Target, ribosomal-protein-alanine N-acetyltransferase from Maricaulaceae: MSQSHPASASPVTVRRAGKCDLDTIDALEGGAFEADRFSRRSLRRLLASASASVFIAQRESQATGYALVLFREGARVARLYSIAVAAEARGTGVVTALLQAVRDAAARRGCTRLRLEVRASNARARRAYERAGFSRAGMRPHYYPDGEDAVIMERELDTGAEGQSS

Starting design, a 76-residue minibinder: MSKEKEPITLDVEFDDGTVKRYDLEVSKEILKKLLEENDPDWGFVELLQENYGIKNKYEAEAVAVALIDKLEKLNQ

Co-folded model of the target and the binder:
């Protein structure tokens, strides 16, 4: 009796991205988004930034996605700037793994909430974020170049064990 | 007199080949922080979005990078 299917058995691993990952991240950003994307120049800067953390998800050395979170000195809110998953890896746990790495990095920085922006019209993405524990927290009018509003979504970070044991 | 600000003009080239000009007035305190840290945080990106008509984070990040690049050249 079979327990698993080898084709889907390889685990997703997540690591910090470095300067050498720029081409891979640029490709993931460009493949996942049309107009709403960071330029290669911005990605290069963010990879070197002490105010940012960039993560790559991999399966057997093949990149399956990336996430980028930005911090502000003294702030308790971290900002999820980008999260992208390769088309062939969608629905395979990559987003969950990346969000765990982001949560851990934010908690290490003392953050208690995670914030993102998403197009008001992108119901699929908004529902996916809701399932990941985000809720609507506000709106930015005319956020996108075509005039569309952004929905601001936030979630609490699970820091109860670290912050409550005093 | 209530705020010390420095006018800065940036020409920012985007991936599609377009160039946009931004005329910013940035406080000397913020410029000093950017120069010393050489690294904009999302507080500065948010300031650009809220106060300078730079609505989305992708554009704001490109402007922040261009500003840091300019400040690095001036400080050499």
């Amino acid at each position: 009796m079979s327990q698993s299917h080898p084709a889907s058995a390889s685990p997703v691993t997540v690591r910090r991205a470095g300067k050498c990952d720029l081409d891979t991240i640029d490709a993931l950003e460009g493949g996942a988004f049309e107009a709403d994307r960071f330029s290669r120049r911005s990605l290069r800067r963010l990879l070197a930034s002490a105010s940012a953390s960039v993560f790559i998800a991999q399966r057997e050395s093949q990149a399956t996605g990336y996430a980028l979170v930005l911090f502000r000195e003294g702030a308790r809110v971290a900002r999820l700037y980008s999260i992208a998953v390769a088309a062939e890896a969608r629905g395979t746990g990559v987003v969950t793994a990346l969000l765990q790495a982001v949560r851990d990095a934010a908690a290490r920085r003392g953050c208690t909430r995670l914030r993102l922006e998403v197009r008001a019209s992108n119901a699929r993405a908004r529902r996916a974020y809701e399932r990941a524990g985000f809720s609507r927290a506000g709106m930015r009018p005319h956020y996108y170049p075509d005039g569309e509003d952004a929905v601001i979504m936030e979630r609490e970070l699970d820091t109860g064990a670290e912050g409550q044991s005093s | 007199m209530s705020k010390e600000k420095e006018p800065i003009t940036l020409d920012v080239e985007f991936d599609d080949g377009t160039v946009k000009r931004y005329d910013l007035e940035v406080s000397k305190e913020i410029l000093k922080k950017l120069l010393e840290e050489n690294d904009p945080d999302w507080g500065f990106v948010e300031l650009l979005q809220e106060n300078y008509g730079i609505k989305n984070k992708y554009e704001a990040e490109a402007v922040a990078v261009a500003l840091i690049d300019k400040l690095e050249k001036l400080n050499q």

The site on the target combines a hydrophobic patch (Phe38, Leu46, Leu70 and Tyr81) with many arginines, among them Arg41, Arg45, Arg72, Arg79 and Arg140. It also includes Asp36, Glu117 and a loop bearing Tyr143. The binder meets this surface mainly through its second and third helices and the loop preceding the second. All structures and binding effects described here come from computation rather than measurement. Each variant introduces one substitution into the running best, initially the starting design.

Benchmarked against the running best, the A62Q variant ranks lower for predicted binding. Ala62, in the binder's third helix, only grazes target Ser42. The glutamine variant cannot be placed reliably on the target, so its contacts are unknown, although a shortage of room for the longer side chain is plausible.

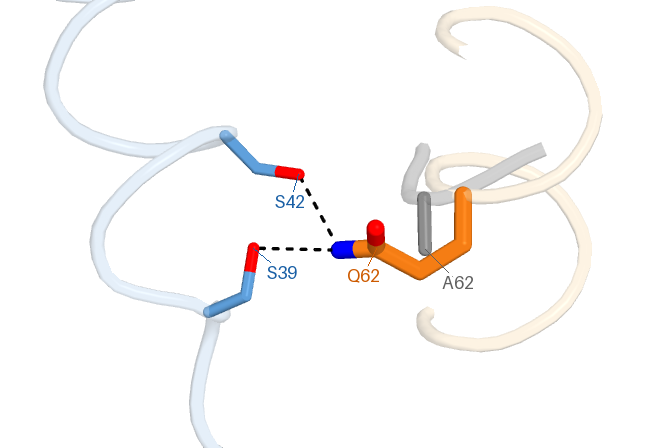
A62Q beside target Ser39 and Ser42, with the old side chain in gray, the new one in orange and target residues in blue. Throughout, dashed lines are the polar contacts of just the one model drawn; the text goes by what most predictions agree on, which may be fewer bonds.

Binding to the target after Y58K is predicted to be reduced. Tyr58, also in the third helix, lies against target Asp36, Arg37 and Phe38 and hydrogen-bonds to the Asp36 backbone. No dependable arrangement emerges with lysine, which suggests that a flexible, charged chain is a poor replacement for the ring against this loop.

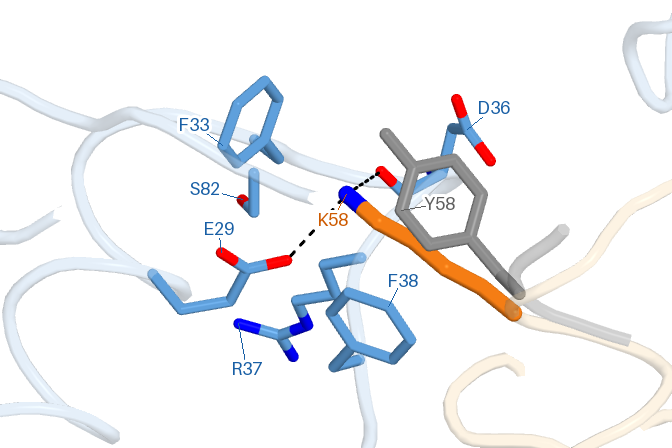
Y58K with target Glu29, Asp36, Arg37 and Phe38.

Following E61I, the modelled complex shows greatly improved binding. In the third helix, Glu61 hydrogen-bonds to target Tyr81 but also holds a carboxylate against Phe38 and Leu46. Isoleucine packs against the same residues, probably without the cost of stripping water from a charge. Binder Trp42 and Val45 also gain contact with target Tyr81, and binder Glu46 pairs with target Arg79, while binder Ile68 leaves target Arg45. E61I is carried forward.

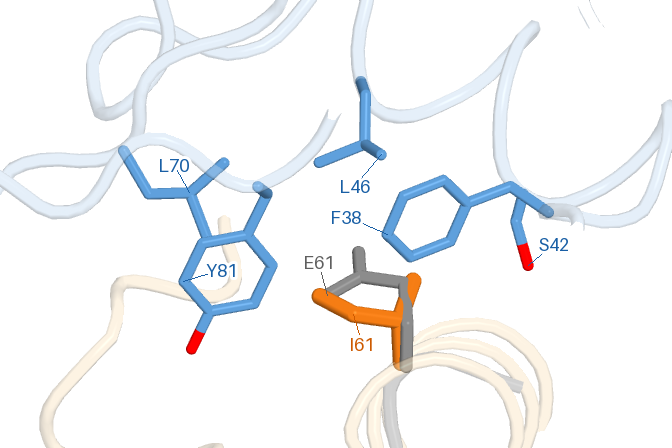
E61I among target Phe38, Leu46, Leu70 and Tyr81.

The D15L variant ranks about equally with the running best for predicted binding. Asp15, in a binder loop, forms a salt bridge with target Arg37 and a hydrogen bond to the Arg40 backbone, but sits near the like charge of target Asp26. Leucine simply rests against target Arg37 and Ser39. Lost attraction and relieved repulsion may cancel, and Asp15 is retained.

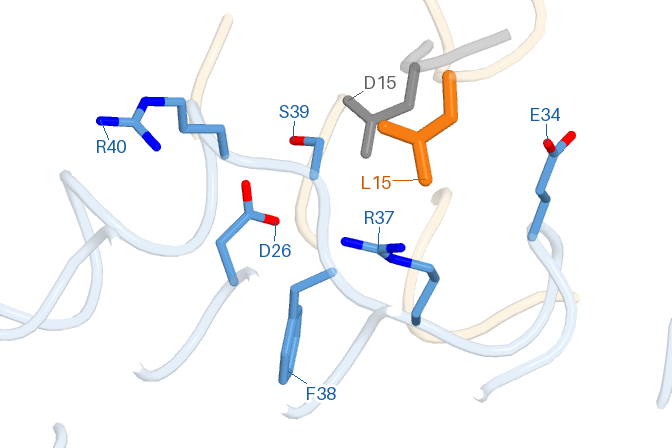
D15L near target Asp26, Arg37, Ser39 and Arg40.

Computed binding after E46D is essentially unchanged. Glu46, in the binder's second helix, forms salt bridges with target Arg79 and Arg140, and the shorter aspartate preserves them. The flexible arginines seem able to accommodate either acid. Although the like-charge approach to target Glu117 disappears, no clear benefit follows, and Glu46 stays.

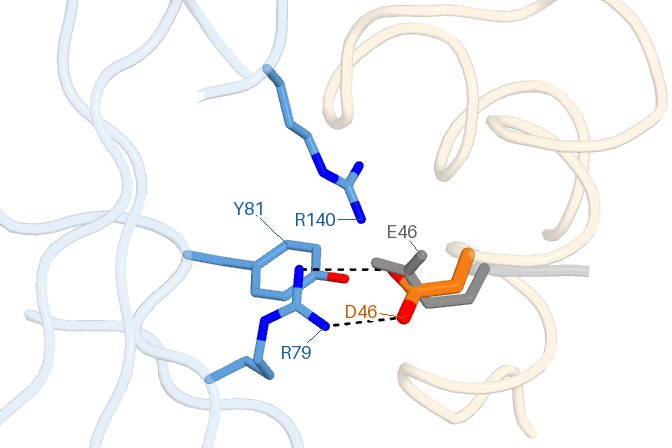
E46D with target Arg79, Tyr81 and Arg140.

With Q49M, the complex shows about the same predicted binding. Gln49, in the second helix, has only marginal contact with target Arg140 and Tyr143. Methionine settles against the Tyr143 ring, a reasonable partner for a sulfur-containing side chain, but the added contact brings no evident advantage and the substitution is not kept.

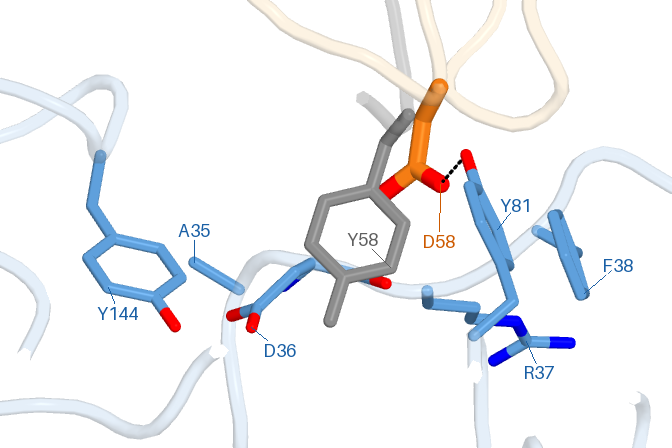
Q49M beside target Arg140 and Tyr143.

Compared with the running best, the T18S variant ranks about level for computed binding. Position 18 lies in the binder's second strand, where neither threonine nor serine makes lasting contact with the target. Removing a methyl group here appears to matter little, and Thr18 remains.

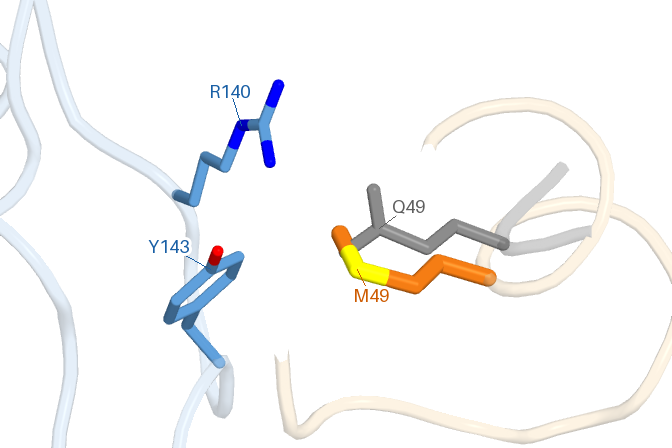
T18S, with no target residue near enough to be drawn.

Binding after Y58D is predicted to fall sharply. The packing of binder Tyr58 against target Asp36, Arg37 and Phe38 gives way to a complex too uncertain to interpret. Aspartate lacks the broad surface of the ring and might also be repelled by target Asp36, which could explain why it fares worse than lysine.

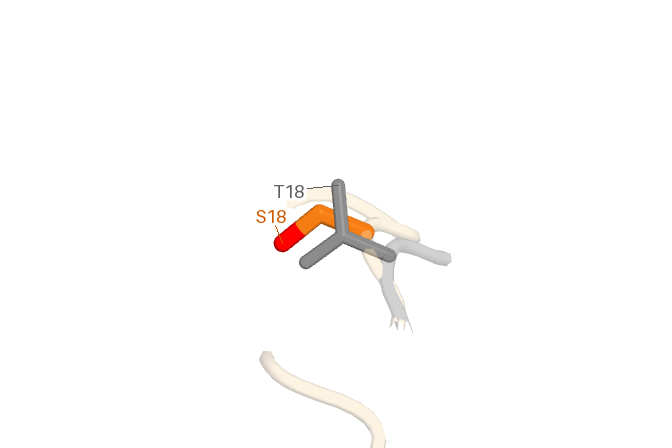
Y58D with target Asp36, Arg37, Phe38 and Tyr144.

Following I61K, the modelled complex shows severely impaired binding. Binder Ile61 sits against target Phe38, Leu46 and Tyr81, whereas the lysine variant finds no well-defined placement. Both an acid and a base now rank far below isoleucine, implying that this patch disfavors buried charge of either sign.

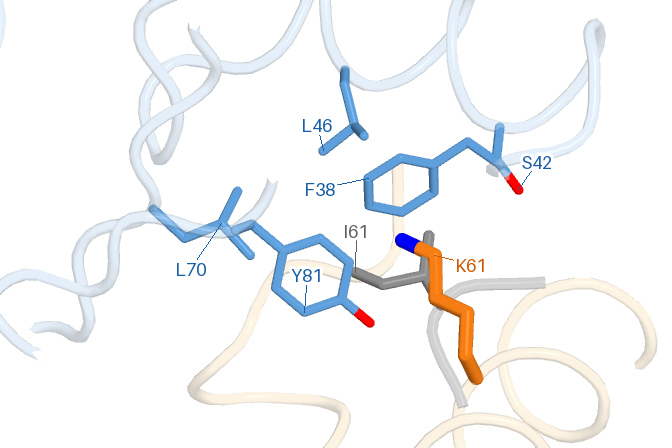
I61K among target Phe38, Leu46, Leu70 and Tyr81.

Set against the running best, the K57F variant ranks far lower for predicted binding. Lys57, in the third helix, lies along target Phe38 and Tyr81 and hydrogen-bonds to the Tyr81 backbone. Phenylalanine contacts target Leu70, Tyr81 and Tyr143 but can hydrogen-bond only through its own backbone, and binder Trp42 and Val45 lose their hold on Tyr81. The ring probably disturbs neighboring packing as well as removing a useful amino group.

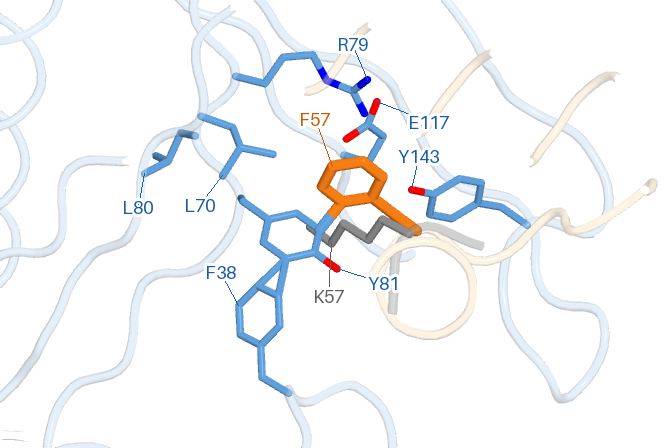
K57F with target Phe38, Leu70, Tyr81, Glu117 and Tyr143.

Predicted binding to the target after P40L is improved. Pro40, in the loop before the binder's second helix, only skims target Arg45, Ser49, Ser51 and Leu70. Leucine packs against target Arg45 and Leu46, and binder Val65 gains contact with target Ser42. The benefit may come from longer nonpolar reach, from freeing the backbone of the proline ring, or from both. P40L joins E61I in the running best.

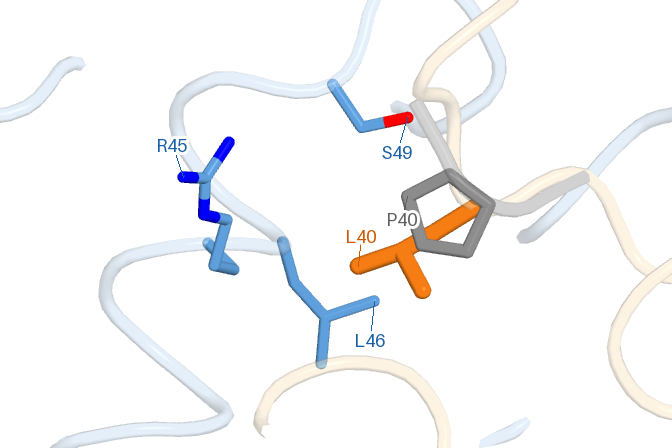
P40L beside target Arg45, Leu46 and Ser49.

After E72H, the complex shows little change in computed binding. Glu72, in the third helix, forms a salt bridge with target Arg45, which histidine scarcely reaches. That arginine loses contact with binder Leu40 but picks up binder Asn38 and Ile68, so rearrangement may compensate for the missing charge pair. Glu72 is retained.

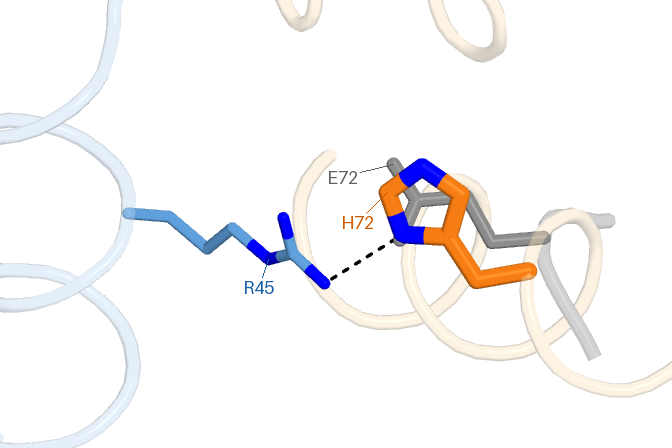
E72H with target Arg45.

Benchmarked against the running best, the Q49I variant ranks higher for predicted binding. Local contacts do not explain this, since binder Gln49 merely brushes target Arg140 and Tyr143, and isoleucine brushes only Arg140. Elsewhere, binder Asn38 gains hydrogen bonds to the backbone of target Ala48 and Ala50, while binder Asp15 loses its salt bridge to target Arg37. A small shift in how the binder sits may be responsible. Q49I is carried forward with P40L and E61I.

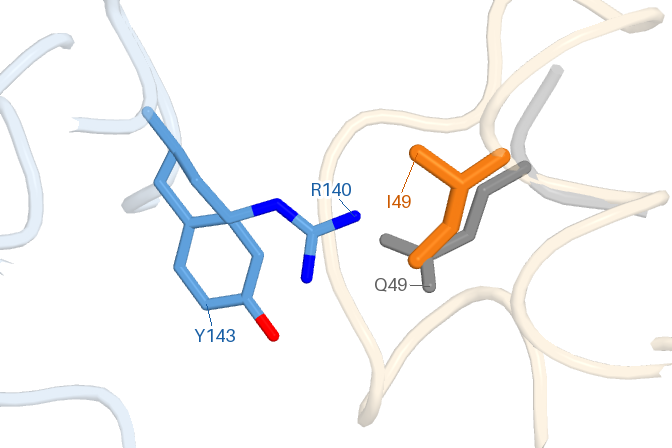
Q49I near target Arg140 and Tyr143.

Binding after Y58K, now made in the P40L/Q49I/E61I background, is predicted to be reduced. Like the tyrosine, the lysine contacts target Asp36, Arg37 and Phe38, and it adds a salt bridge to Glu29 and a hydrogen bond to the Asp36 backbone. Binder Lys57, however, loses contact with target Phe38. The new polar interactions apparently do not make up for the packing supplied by a rigid ring.

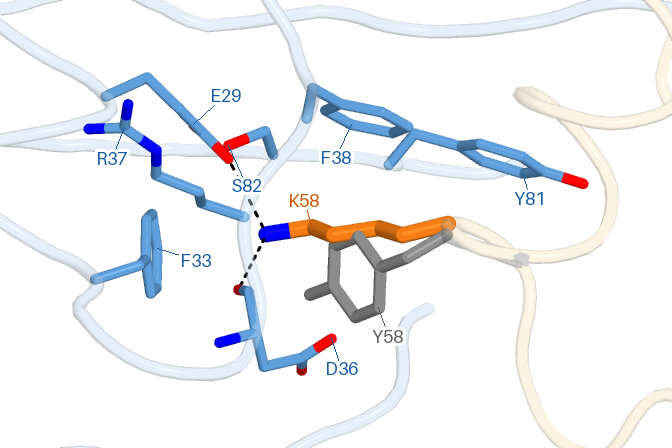
Y58K among target Glu29, Asp36, Arg37, Phe38 and Tyr81.

Following V45A, the modelled complex shows roughly unchanged binding. Val45, in the second helix, rests on target Tyr81, and alanine keeps only a glancing contact. Binder Trp42, Lys57 and Ile61 also engage that tyrosine, which may make the valine's contribution dispensable. The running best keeps Val45.

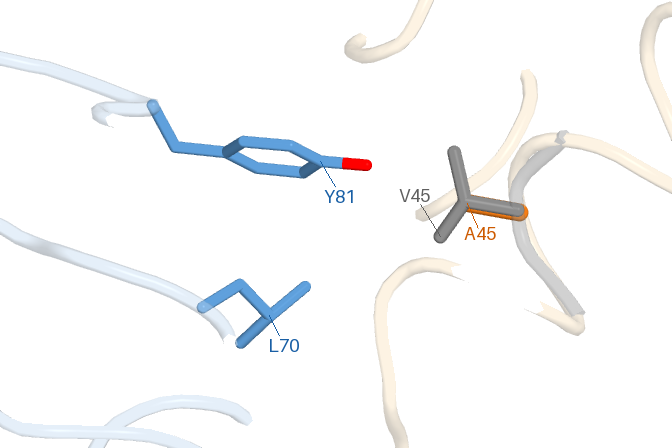
V45A beside target Leu70 and Tyr81.

Relative to the running best, the L40P variant ranks far lower for computed binding. In this background, the backbone of binder Leu40 hydrogen-bonds to target Ser49. Proline, which has no amide hydrogen, loses that bond and makes only faint contacts, and binder Asn38 lets go of target Ala48 and Ala50. This suggests that position 40 influences the fit of the whole loop.

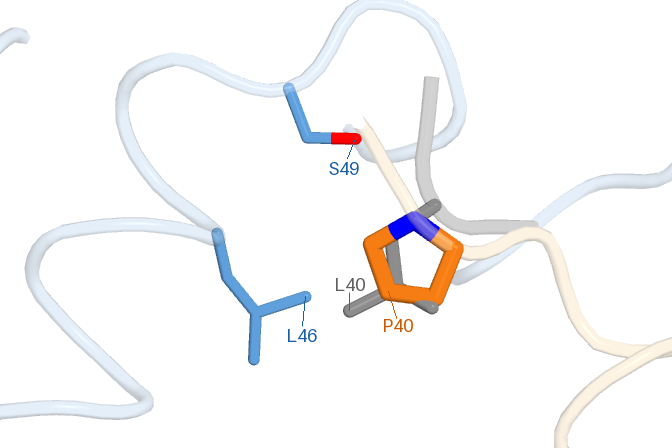
L40P with target Leu46 and Ser49.

Binding to the target after K57E is expected to be much weaker. In the running best, binder Lys57 forms a salt bridge with target Glu117 as well as its hydrogen bond to the Tyr81 backbone. Glutamate still lies against target Phe38 and Tyr81 but loses these polar interactions and the backbone hydrogen bond to target Tyr143. Packing alone thus seems insufficient, and an acid near Glu117 is probably unfavorable.

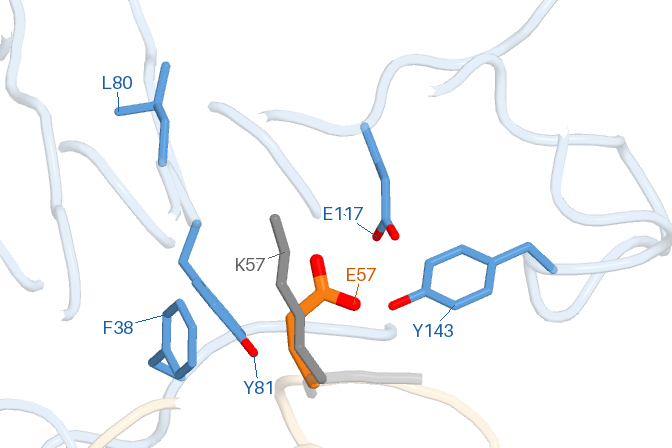
K57E near target Phe38, Tyr81, Glu117 and Tyr143.

Following K57Y, the complex shows greatly impaired predicted binding. Tyrosine packs against target Phe38, Tyr81 and Tyr143 and keeps a hydrogen bond to the Tyr81 backbone, but cannot replace the salt bridge to Glu117. As with K57E, binder Asn38 also disengages from target Ala48 and Ala50. Every replacement tried for Lys57 removes a positive charge on a slender chain, which is the likeliest shared cause of the losses.

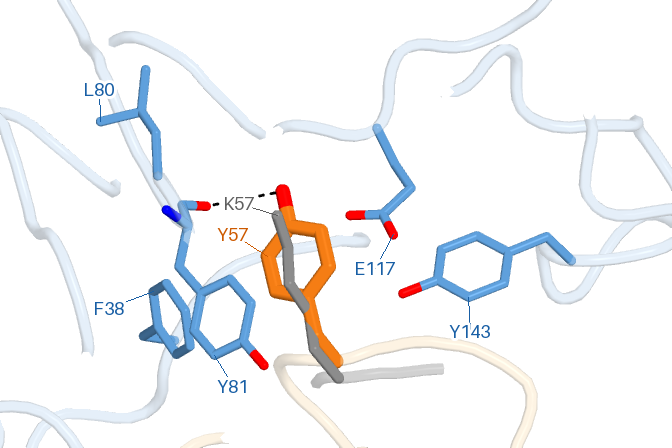
K57Y with target Phe38, Tyr81, Glu117 and Tyr143.

The best design overall is P40L/Q49I/E61I, which ranks far above the starting design for predicted binding and has a confidently modelled interface. Its sequence is: MSKEKEPITLDVEFDDGTVKRYDLEVSKEILKKLLEENDLDWGFVELLIENYGIKNKYEAIAVAVALIDKLEKLNQ

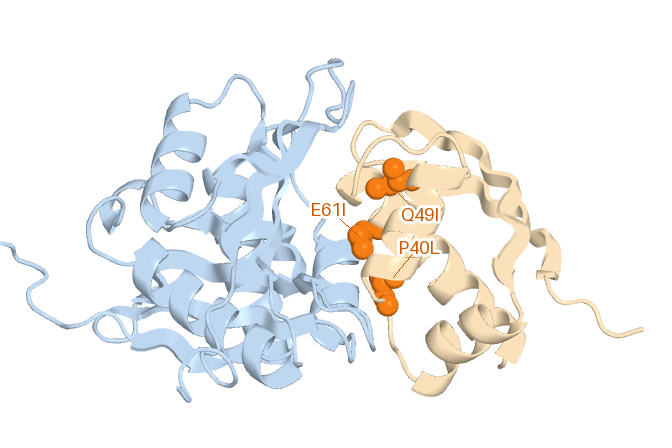
The whole final complex, with the target in pale blue, the binder in pale orange and the P40L/Q49I/E61I side chains as orange spheres.

Against this target, the predictions favor a third helix that presents a nonpolar side chain such as isoleucine at position 61 to target Phe38, Leu46 and Tyr81. On the same helix they favor lysine at 57, reaching target Glu117 and the Tyr81 backbone, and tyrosine at 58, lying along the target loop from Asp36 to Phe38. Leucine is preferred at binder position 40, where the loop meets target residues 48 to 51, and isoleucine at binder position 49, although its direct contacts do not show why.

The modelled interface also includes binder Trp42, packed broadly against target Leu70, Phe71, Arg72, Arg79 and Tyr81, and binder Asp69, paired with target Arg41 and Arg45, but neither position is varied here. Either acid serves at binder position 46, and the substitutions tried at 15, 18, 45 and 72 make little difference. In the binder, the predictions disfavor a charge at 58 or 61, an aromatic or acidic residue at 57, proline at 40 and glutamine in place of the small Ala62.